Changing a Minibinder Against a Moraxella YcgN Family Protein

The target, a YcgN family cysteine cluster protein from Moraxella: MISDEMRPRFWENYCLDELTDAEWEALCDGCGACCLVKFLDDDDAKYTEYTDVACQLLNTKTGHCQNYAERQRFVPDCIRLTAQMMPQMLWLPRHCAYKRLYLGQGLPAWHRLLKGTQNHGAGFAKVSVAGRCVSELGMSDADIERRVVKWVKP

The starting binder, 68 residues long: HRMNPREREVFERFMAQRRRSKAEALGRGDERAAGRYYLNDMLRLLAELPPSSFAPMWDLFVAWARAN

The predicted pose of the binder on its target:
């Protein structure tokens, strides 16, 4: 459910832990990057390497997770993202609204909330996984490890 | 952080998964892959625990992975 009570410019007027469920869900840009297979480096957890290989639940054409719950999640279905988790979630893409707001940054200029529109602005295409990824089905670990990409930036 | 029995069980599974994937990478001669592990699997393991366990167990997972 998207709440019908969204406070004006809530992303700049309230702390993340003060947001309503509807406000929290509205921050999601729908880029799909959190559903990509990703590796943590042994030396530094902040050096996350993303692949263009998507979990089998992601629709690779739309970039949307097929196992969508009432509350949208950017982390795989097995974890509910909360404001309290943010110190451990610095692996999120640098454009992600949750990460940016946690770090005291504003929303990306293309974000639909800033534009006041239903759709994101033109810059979104550079970060969306739609049409830019392949399913993990049938891939070996070695195959996946060869598909590390640079266009998802933590 | 002192792990309760459920946290310890999850942590032991994390260690086993990491050791197995590292051994497989080294067995094929891929030292770069041996220095990586799947963040997705780590997150799935953490999801088995209550929310209050997330931050301390994340820190333990990362610290252990760096040392091993």
């Amino acid at each position: 459910m998207i709440s019908d009570e969204m406070r004006p410019r809530f992303w700049e007027n309230y702390c993340l832990d003060e947001l309503t469920d509807a406000e929290w869900e509205a921050l999601c840009d729908g880029c799909g990057a959190c559903c990509l297979v990703k590796f943590l480096d042994d030396d530094d957890a902040k050096y996350t390497e993303y692949t263009d290989v998507a979990c089998q639940l992601l629709n690779t054409k739309t970039g949307h997770c097929q196992n969508y719950a009432e509350r949208q999640r950017f982390v795989p279905d097995c974890i509910r993202l909360t404001a309290q988790m943010m110190p451990q979630m610095l692996w999120l893409p640098r454009h992600c609204a949750y990460k940016r707001l946690y770090l005291g940054q504003g929303l990306p200029a293309w974000h639909r909330l800033l534009k006041g529109t239903q759709n994101h602005g033109a810059g979104f295409a550079k970060v969306s996984v739609a049409g830019r990824c392949v399913s993990e089905l049938g891939m070996s670990d070695a195959d996946i490890e060869r598909r590390v990409v640079k266009w998802v930036k933590p | 952080h002192r792990m309760n029995p459920r946290e310890r069980e999850v942590f032991e599974r994390f260690m086993a998964q990491r050791r197995r994937s590292k051994a497989e990478a080294l067995g094929r001669g891929d030292e770069r892959a041996a220095g990586r592990y799947y963040l997705n699997d780590m997150l799935r393991l953490l999801a088995e625990l209550p929310p209050s366990s997330f931050a301390p167990m994340w820190d333990l997972f990362v610290a252990w992975a760096r040392a091993n």

The site spans a target strand (K38 to D41), the acidic loop after it, a largely hydrophobic patch running from I79 to W91, and a helix bearing D141 and E145. The binder lays its short strand, residues 36 to 38, alongside the target strand and sets its third and fourth helices against the patch. All structures and binding changes described here are computed, and none has been confirmed by measurement. Each mutant is built on and compared with the current lead, initially the starting binder.

The first mutant combines D30F and A55M. Binder D30, in a loop, lies near the like-charged target E145, while A55, in helix 4, grazes target Q88. The prediction is sharply reduced binding. M55 packs against target Q84 and Q88, but F30 makes little contact. An exposed phenyl ring may be costly, although the contacts do not explain the loss and either change could be responsible.

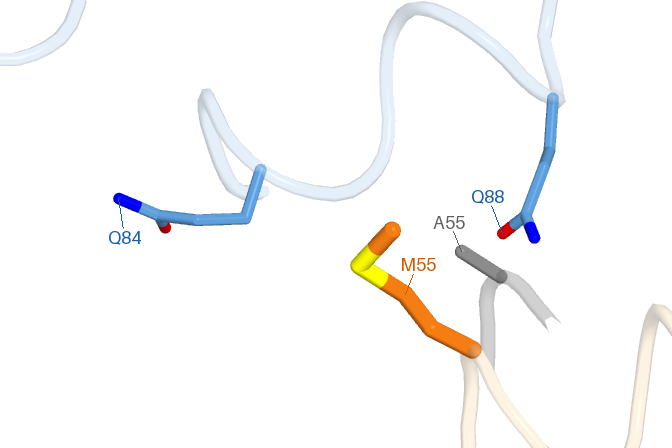
A55M beside target Q84 and Q88, with the old side chain gray, the new one orange and target residues blue. These views use one predicted model apiece and draw its polar contacts as dashes; the description keeps to bonds found in a majority of the models.

N40M alters a helix 3 asparagine that hydrogen-bonds to the backbone of target L36 and K38 and rests on V37. Under this change, the interface is predicted to become much weaker. The mutant cannot be placed reliably on the target. Methionine lacks the amide that satisfies those backbone groups, so a polar anchor has probably been lost.

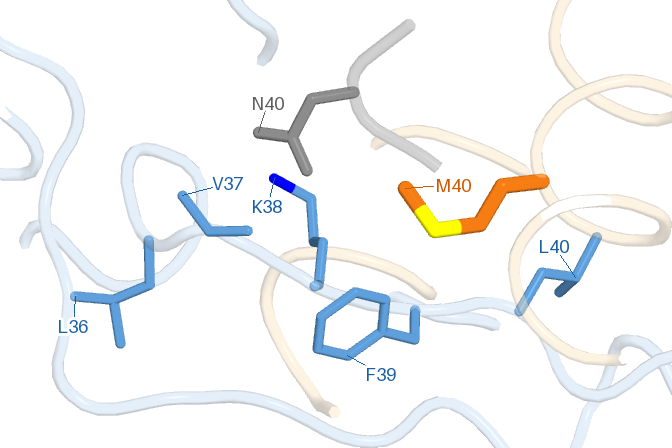
N40M, overlaid on the earlier design's pose, with target L36 to L40.

D59W replaces a helix 4 aspartate that only brushes target Q88. In the computational screen, it is predicted to leave binding about the same. The indole packs on Q88, but covering a polar side chain at the rim probably earns little. The change is not kept.

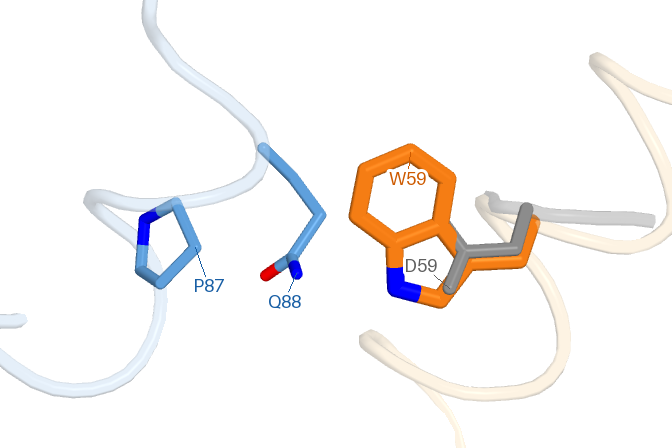
D59W with target P87 and Q88.

R32N changes a helix 2 arginine that forms a salt bridge with target E49. The prediction is little effect on binding. N32 has no lasting contact with the target. The bridge seems dispensable, perhaps because binder R36 also pairs with E49. The current lead keeps R32.

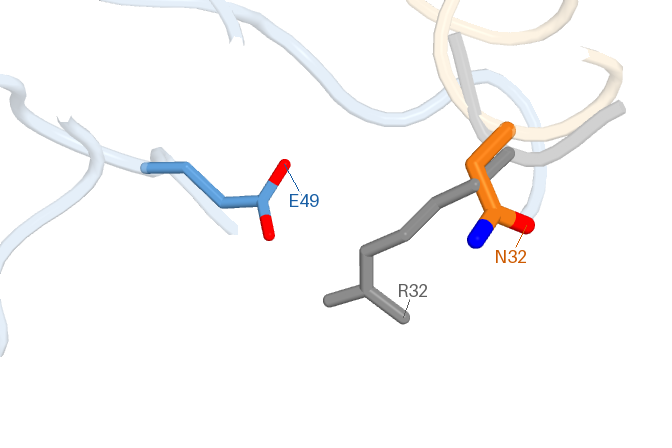
R32N with target E49.

The next mutant pairs R28K with L39Y. Binder R28, in helix 1, bridges to target E145. Binder L39, at the start of helix 3, shares a backbone hydrogen bond with target K38 and packs on K38 and W91. With both changes, the interface is expected to become weaker. K28 loses its bridge, while Y39 adds contacts with target L40 and T48. Binder R18 and G35 both let go of target D42, so the larger ring may displace the acidic loop, though its effect cannot be separated from that of R28K.

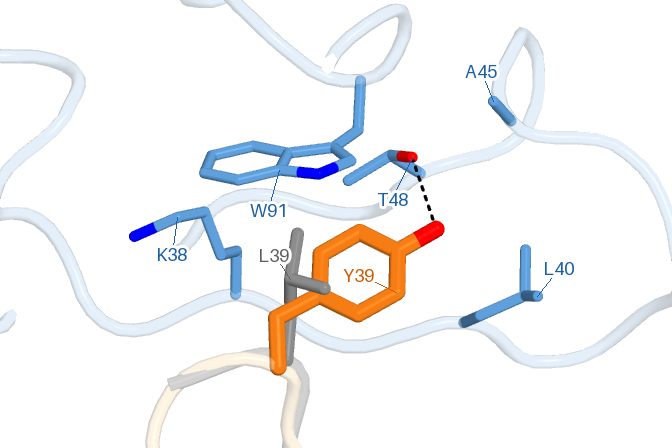
L39Y with target K38, L40, A45, T48 and W91.

G35H and D59L come together. Binder G35, just before the strand, makes a backbone hydrogen bond with target D42, and D59 lightly touches target Q88. The screen predicts essentially unchanged binding. H35 preserves the bond, which needs no particular side chain, and L59 finds no consistent partner. Neither change is retained.

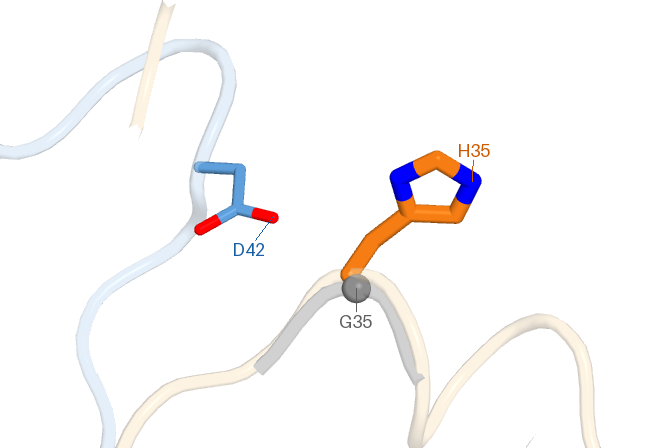
G35H with target D42.

L46E alters a helix 3 leucine that lies near the hydrophobic patch without steadily touching it. The prediction is greatly reduced binding. No dependable bound arrangement emerges. A carboxylate here would probably be stripped of water near target I79, M89 and W91, or would disturb the binder's own packing.

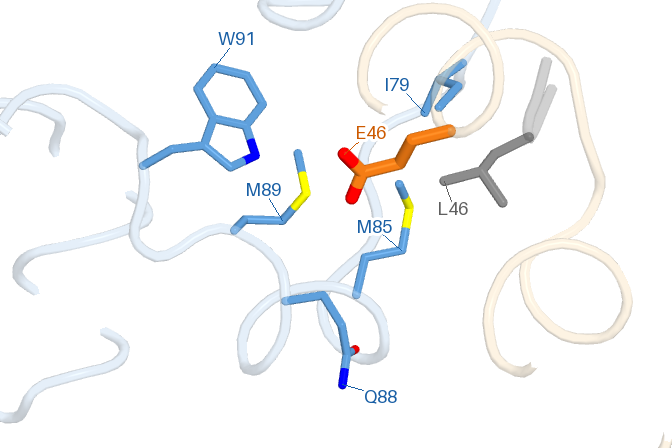
L46E, overlaid on the earlier design's pose, with target I79, M85, Q88, M89 and W91.

A47F enlarges the neighboring alanine, which also has no regular contact with the target. Under A47F, the modelled interface becomes far weaker. Again the binder's placement is uncertain. Position 47 lies close to target C78 and I79, where there is probably room for a methyl group but not a ring.

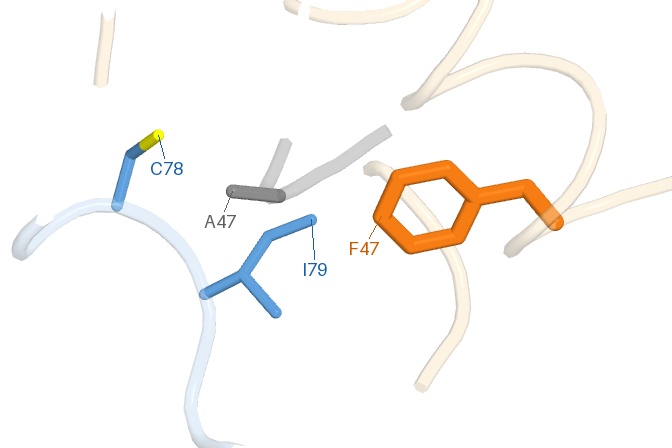
A47F, overlaid on the earlier design's pose, with target C78 and I79.

L39F is combined with D59H. Binder L39 sits against target K38 and W91, and D59 skims target Q88. In the screen, the pair is predicted to weaken binding severely. H59 hydrogen-bonds to Q88 and the new phenylalanine reaches target L40, but the backbone bonds from binder residues 35, 37 and 39 disappear, as does the bridge from binder R18 to target D42. Since other changes at 59 were tolerated, the likelier culprit is the ring at 39 prying the strands apart, though it was not tested alone.

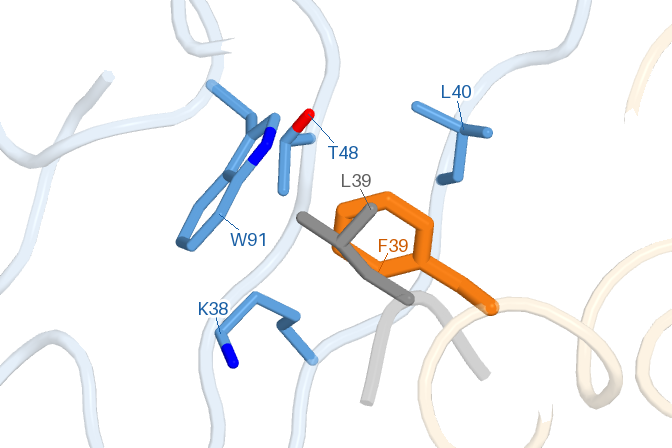
L39F with target K38, L40, T48 and W91.

F54S changes a helix 4 phenylalanine that nestles among target I79, M85, Q88 and M89. The prediction is reduced binding. Serine reaches only M85. A small polar group presumably leaves uncovered the hydrophobic surface that the ring buried.

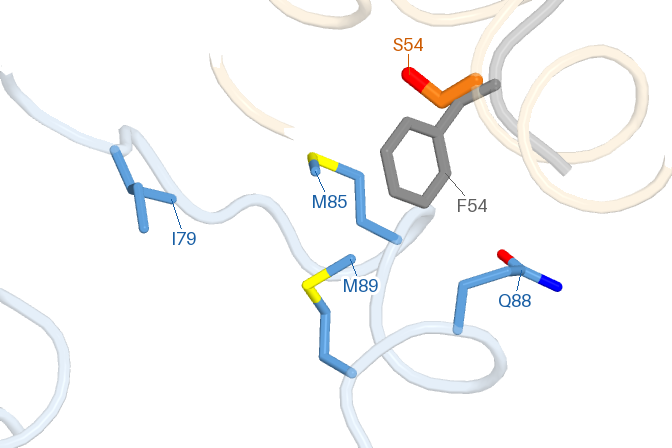
F54S with target I79, M85, Q88 and M89.

L43S replaces a helix 3 leucine lying against target I79 and W91. Under this change, the interface is expected to weaken. S43 touches target P76 and I79 but no longer reaches W91, suggesting that leucine's nonpolar bulk is needed to span the patch.

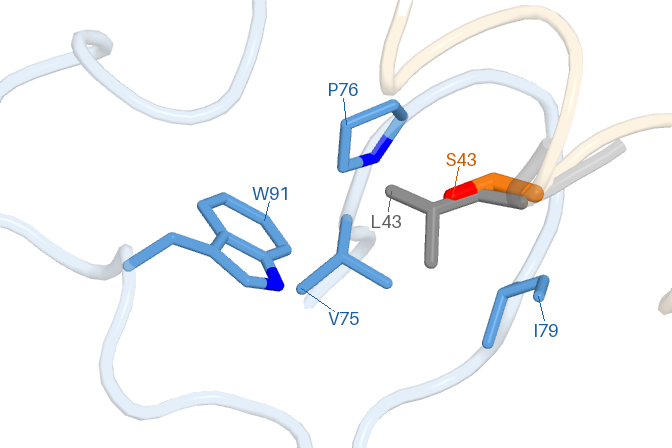
L43S with target V75, P76, I79 and W91.

Another mutant carries R36M and L43K. Binder R36, in the strand, packs on target F39 and bridges to E49, while L43 covers target I79 and W91. The screen predicts much weaker binding. M36 keeps the packing but loses the bridge. K43 still reaches I79 and W91, yet brings its positive charge near target K38, and binder N40 loses its bond to target L36. Repulsion and charge burial are plausible causes, but either change may contribute.

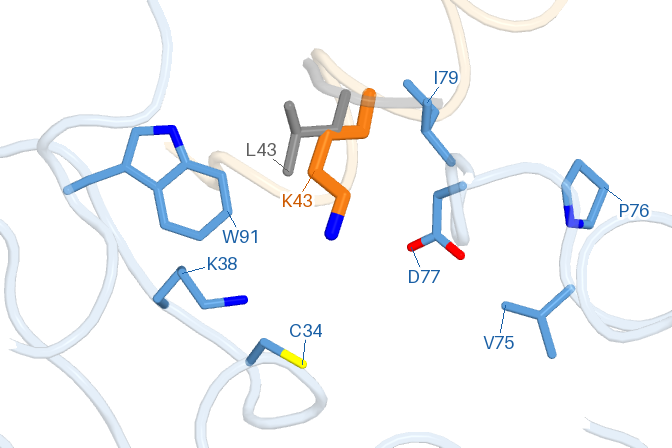
L43K with target C34, K38, V75 to D77, I79 and W91.

Y37F is paired with P51E. Binder Y37, in the strand, shares a backbone hydrogen bond with target L40 and packs on L40 and D42. Binder P51, at the start of helix 4, has no persistent target contact. The prediction is enhanced binding. F37 keeps both interactions with L40 while leaving D42, and E51 packs on and hydrogen-bonds to target T82. The gain could come from that new bond, from removing the hydroxyl, or from both. This mutant becomes the current lead.

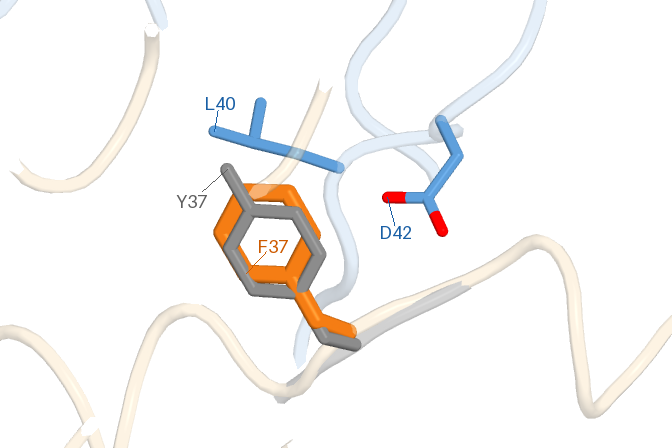
Y37F with target L40 and D42.

W58Y alters a helix 4 tryptophan that leans on target Q88 and W91. Under W58Y, the interface is predicted to become stronger. Tyrosine still packs on Q88, and it hydrogen-bonds to the Q88 backbone and to W91. Its hydroxyl appears to satisfy polar groups at the edge of the patch. Binder D59 also gains a bond to Q88, and binder R32 a bridge to target D41. The change is carried forward.

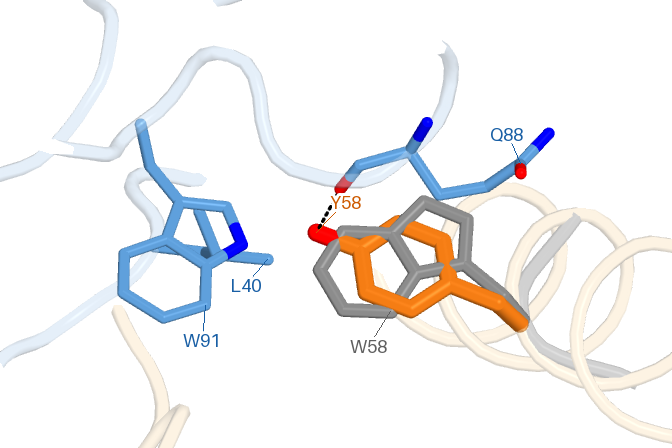
W58Y with target L40, Q88 and W91.

R36Y replaces the strand arginine that rests on target F39 and pairs with E49. In the screen, it is predicted to weaken binding. Y36 packs on target F39, D41 and E49 and hydrogen-bonds to E49, while binder R32 loses its bridge to D41. A neutral ring probably cannot substitute for a positive charge on this acidic surface, however well it packs. R36 stays.

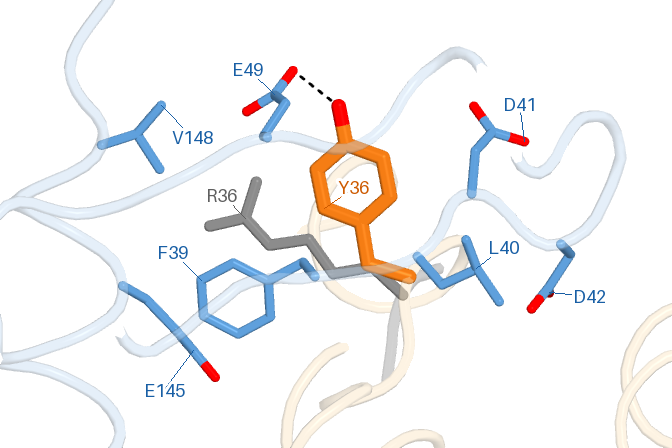
R36Y with target F39 to D42, E49, E145 and V148.

Y38N changes a strand tyrosine that packs on target V37, F39 and D141 and hydrogen-bonds to D141. The prediction is enhanced binding. N38 touches only target F39, while binder N40 gains a further hydrogen bond to target K38. The smaller side chain may let the strands settle together, although the contacts alone do not establish this. The mutant becomes the current lead.

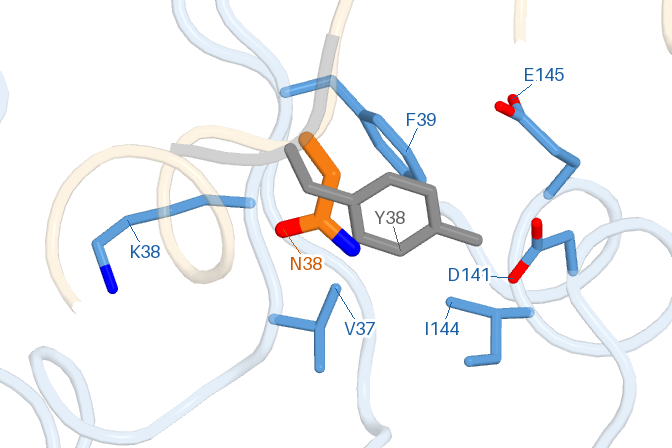
Y38N with target V37 to F39, D141, I144 and E145.

E51Y replaces the helix 4 glutamate bonded to target T82. Under this change, the modelled interface is neither clearly stronger nor weaker. Y51 packs on target T82 and M85 and hydrogen-bonds to the R80 backbone, apparently an even trade. E51 is retained.

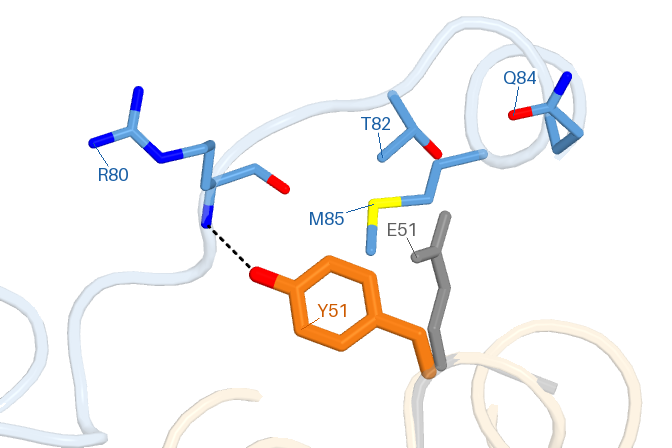
E51Y with target R80, T82, Q84 and M85.

A34L enlarges a helix 2 alanine that has only glancing contact with target D42. The screen predicts about the same binding. Leucine makes no more contact than alanine, probably because it faces mostly solvent, and binder R32 loses its bridge to target D41 at no evident cost. The change is not kept.

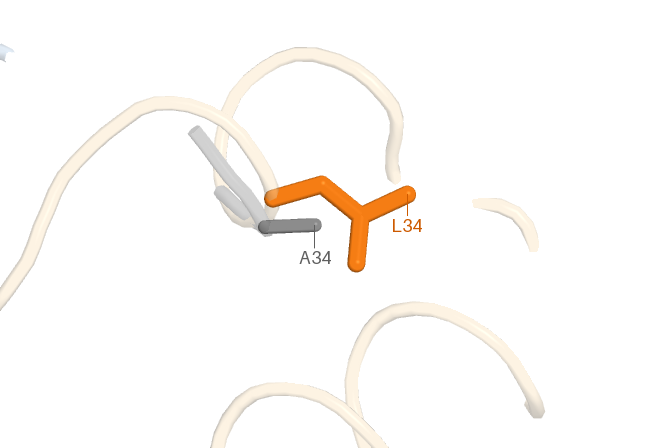
A34L, with no target residue near enough to be drawn.

The best design overall carries Y37F, Y38N, P51E and W58Y. It is predicted to bind far better than the starting binder, and its interface is modelled with confidence.

Its sequence is: HRMNPREREVFERFMAQRRRSKAEALGRGDERAAGRFNLNDMLRLLAELPESSFAPMYDLFVAWARAN

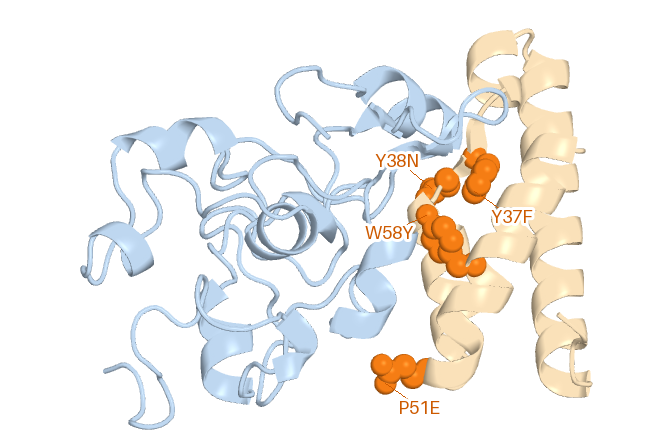
The whole final complex, with the target pale blue, the binder pale orange and side chains that differ from the start as orange spheres.

The predictions favor a binder that pairs closely with the target strand through backbone hydrogen bonds from positions 35, 37 and 39, anchored by asparagine at 40. Around this pairing they favor arginine at 36 for the acidic surface, phenylalanine at 37 against target L40, and a compact asparagine at 38. Leucine is the safer choice at 39, where both aromatic replacements appeared in mutants with weaker predicted binding.

On the hydrophobic patch, they favor leucine at binder positions 43 and 46, alanine at 47 and phenylalanine at 54, with tyrosine at 58 bonding to target Q88 and W91. Glutamate and tyrosine serve about equally at 51, while the changes tried at 32, 34, 35 and 59 offer no evident gain. The predictions argue against losing the amide at 40 or the charge at 36, putting polar or charged groups at 43, 46 or 54, and adding bulk at 47.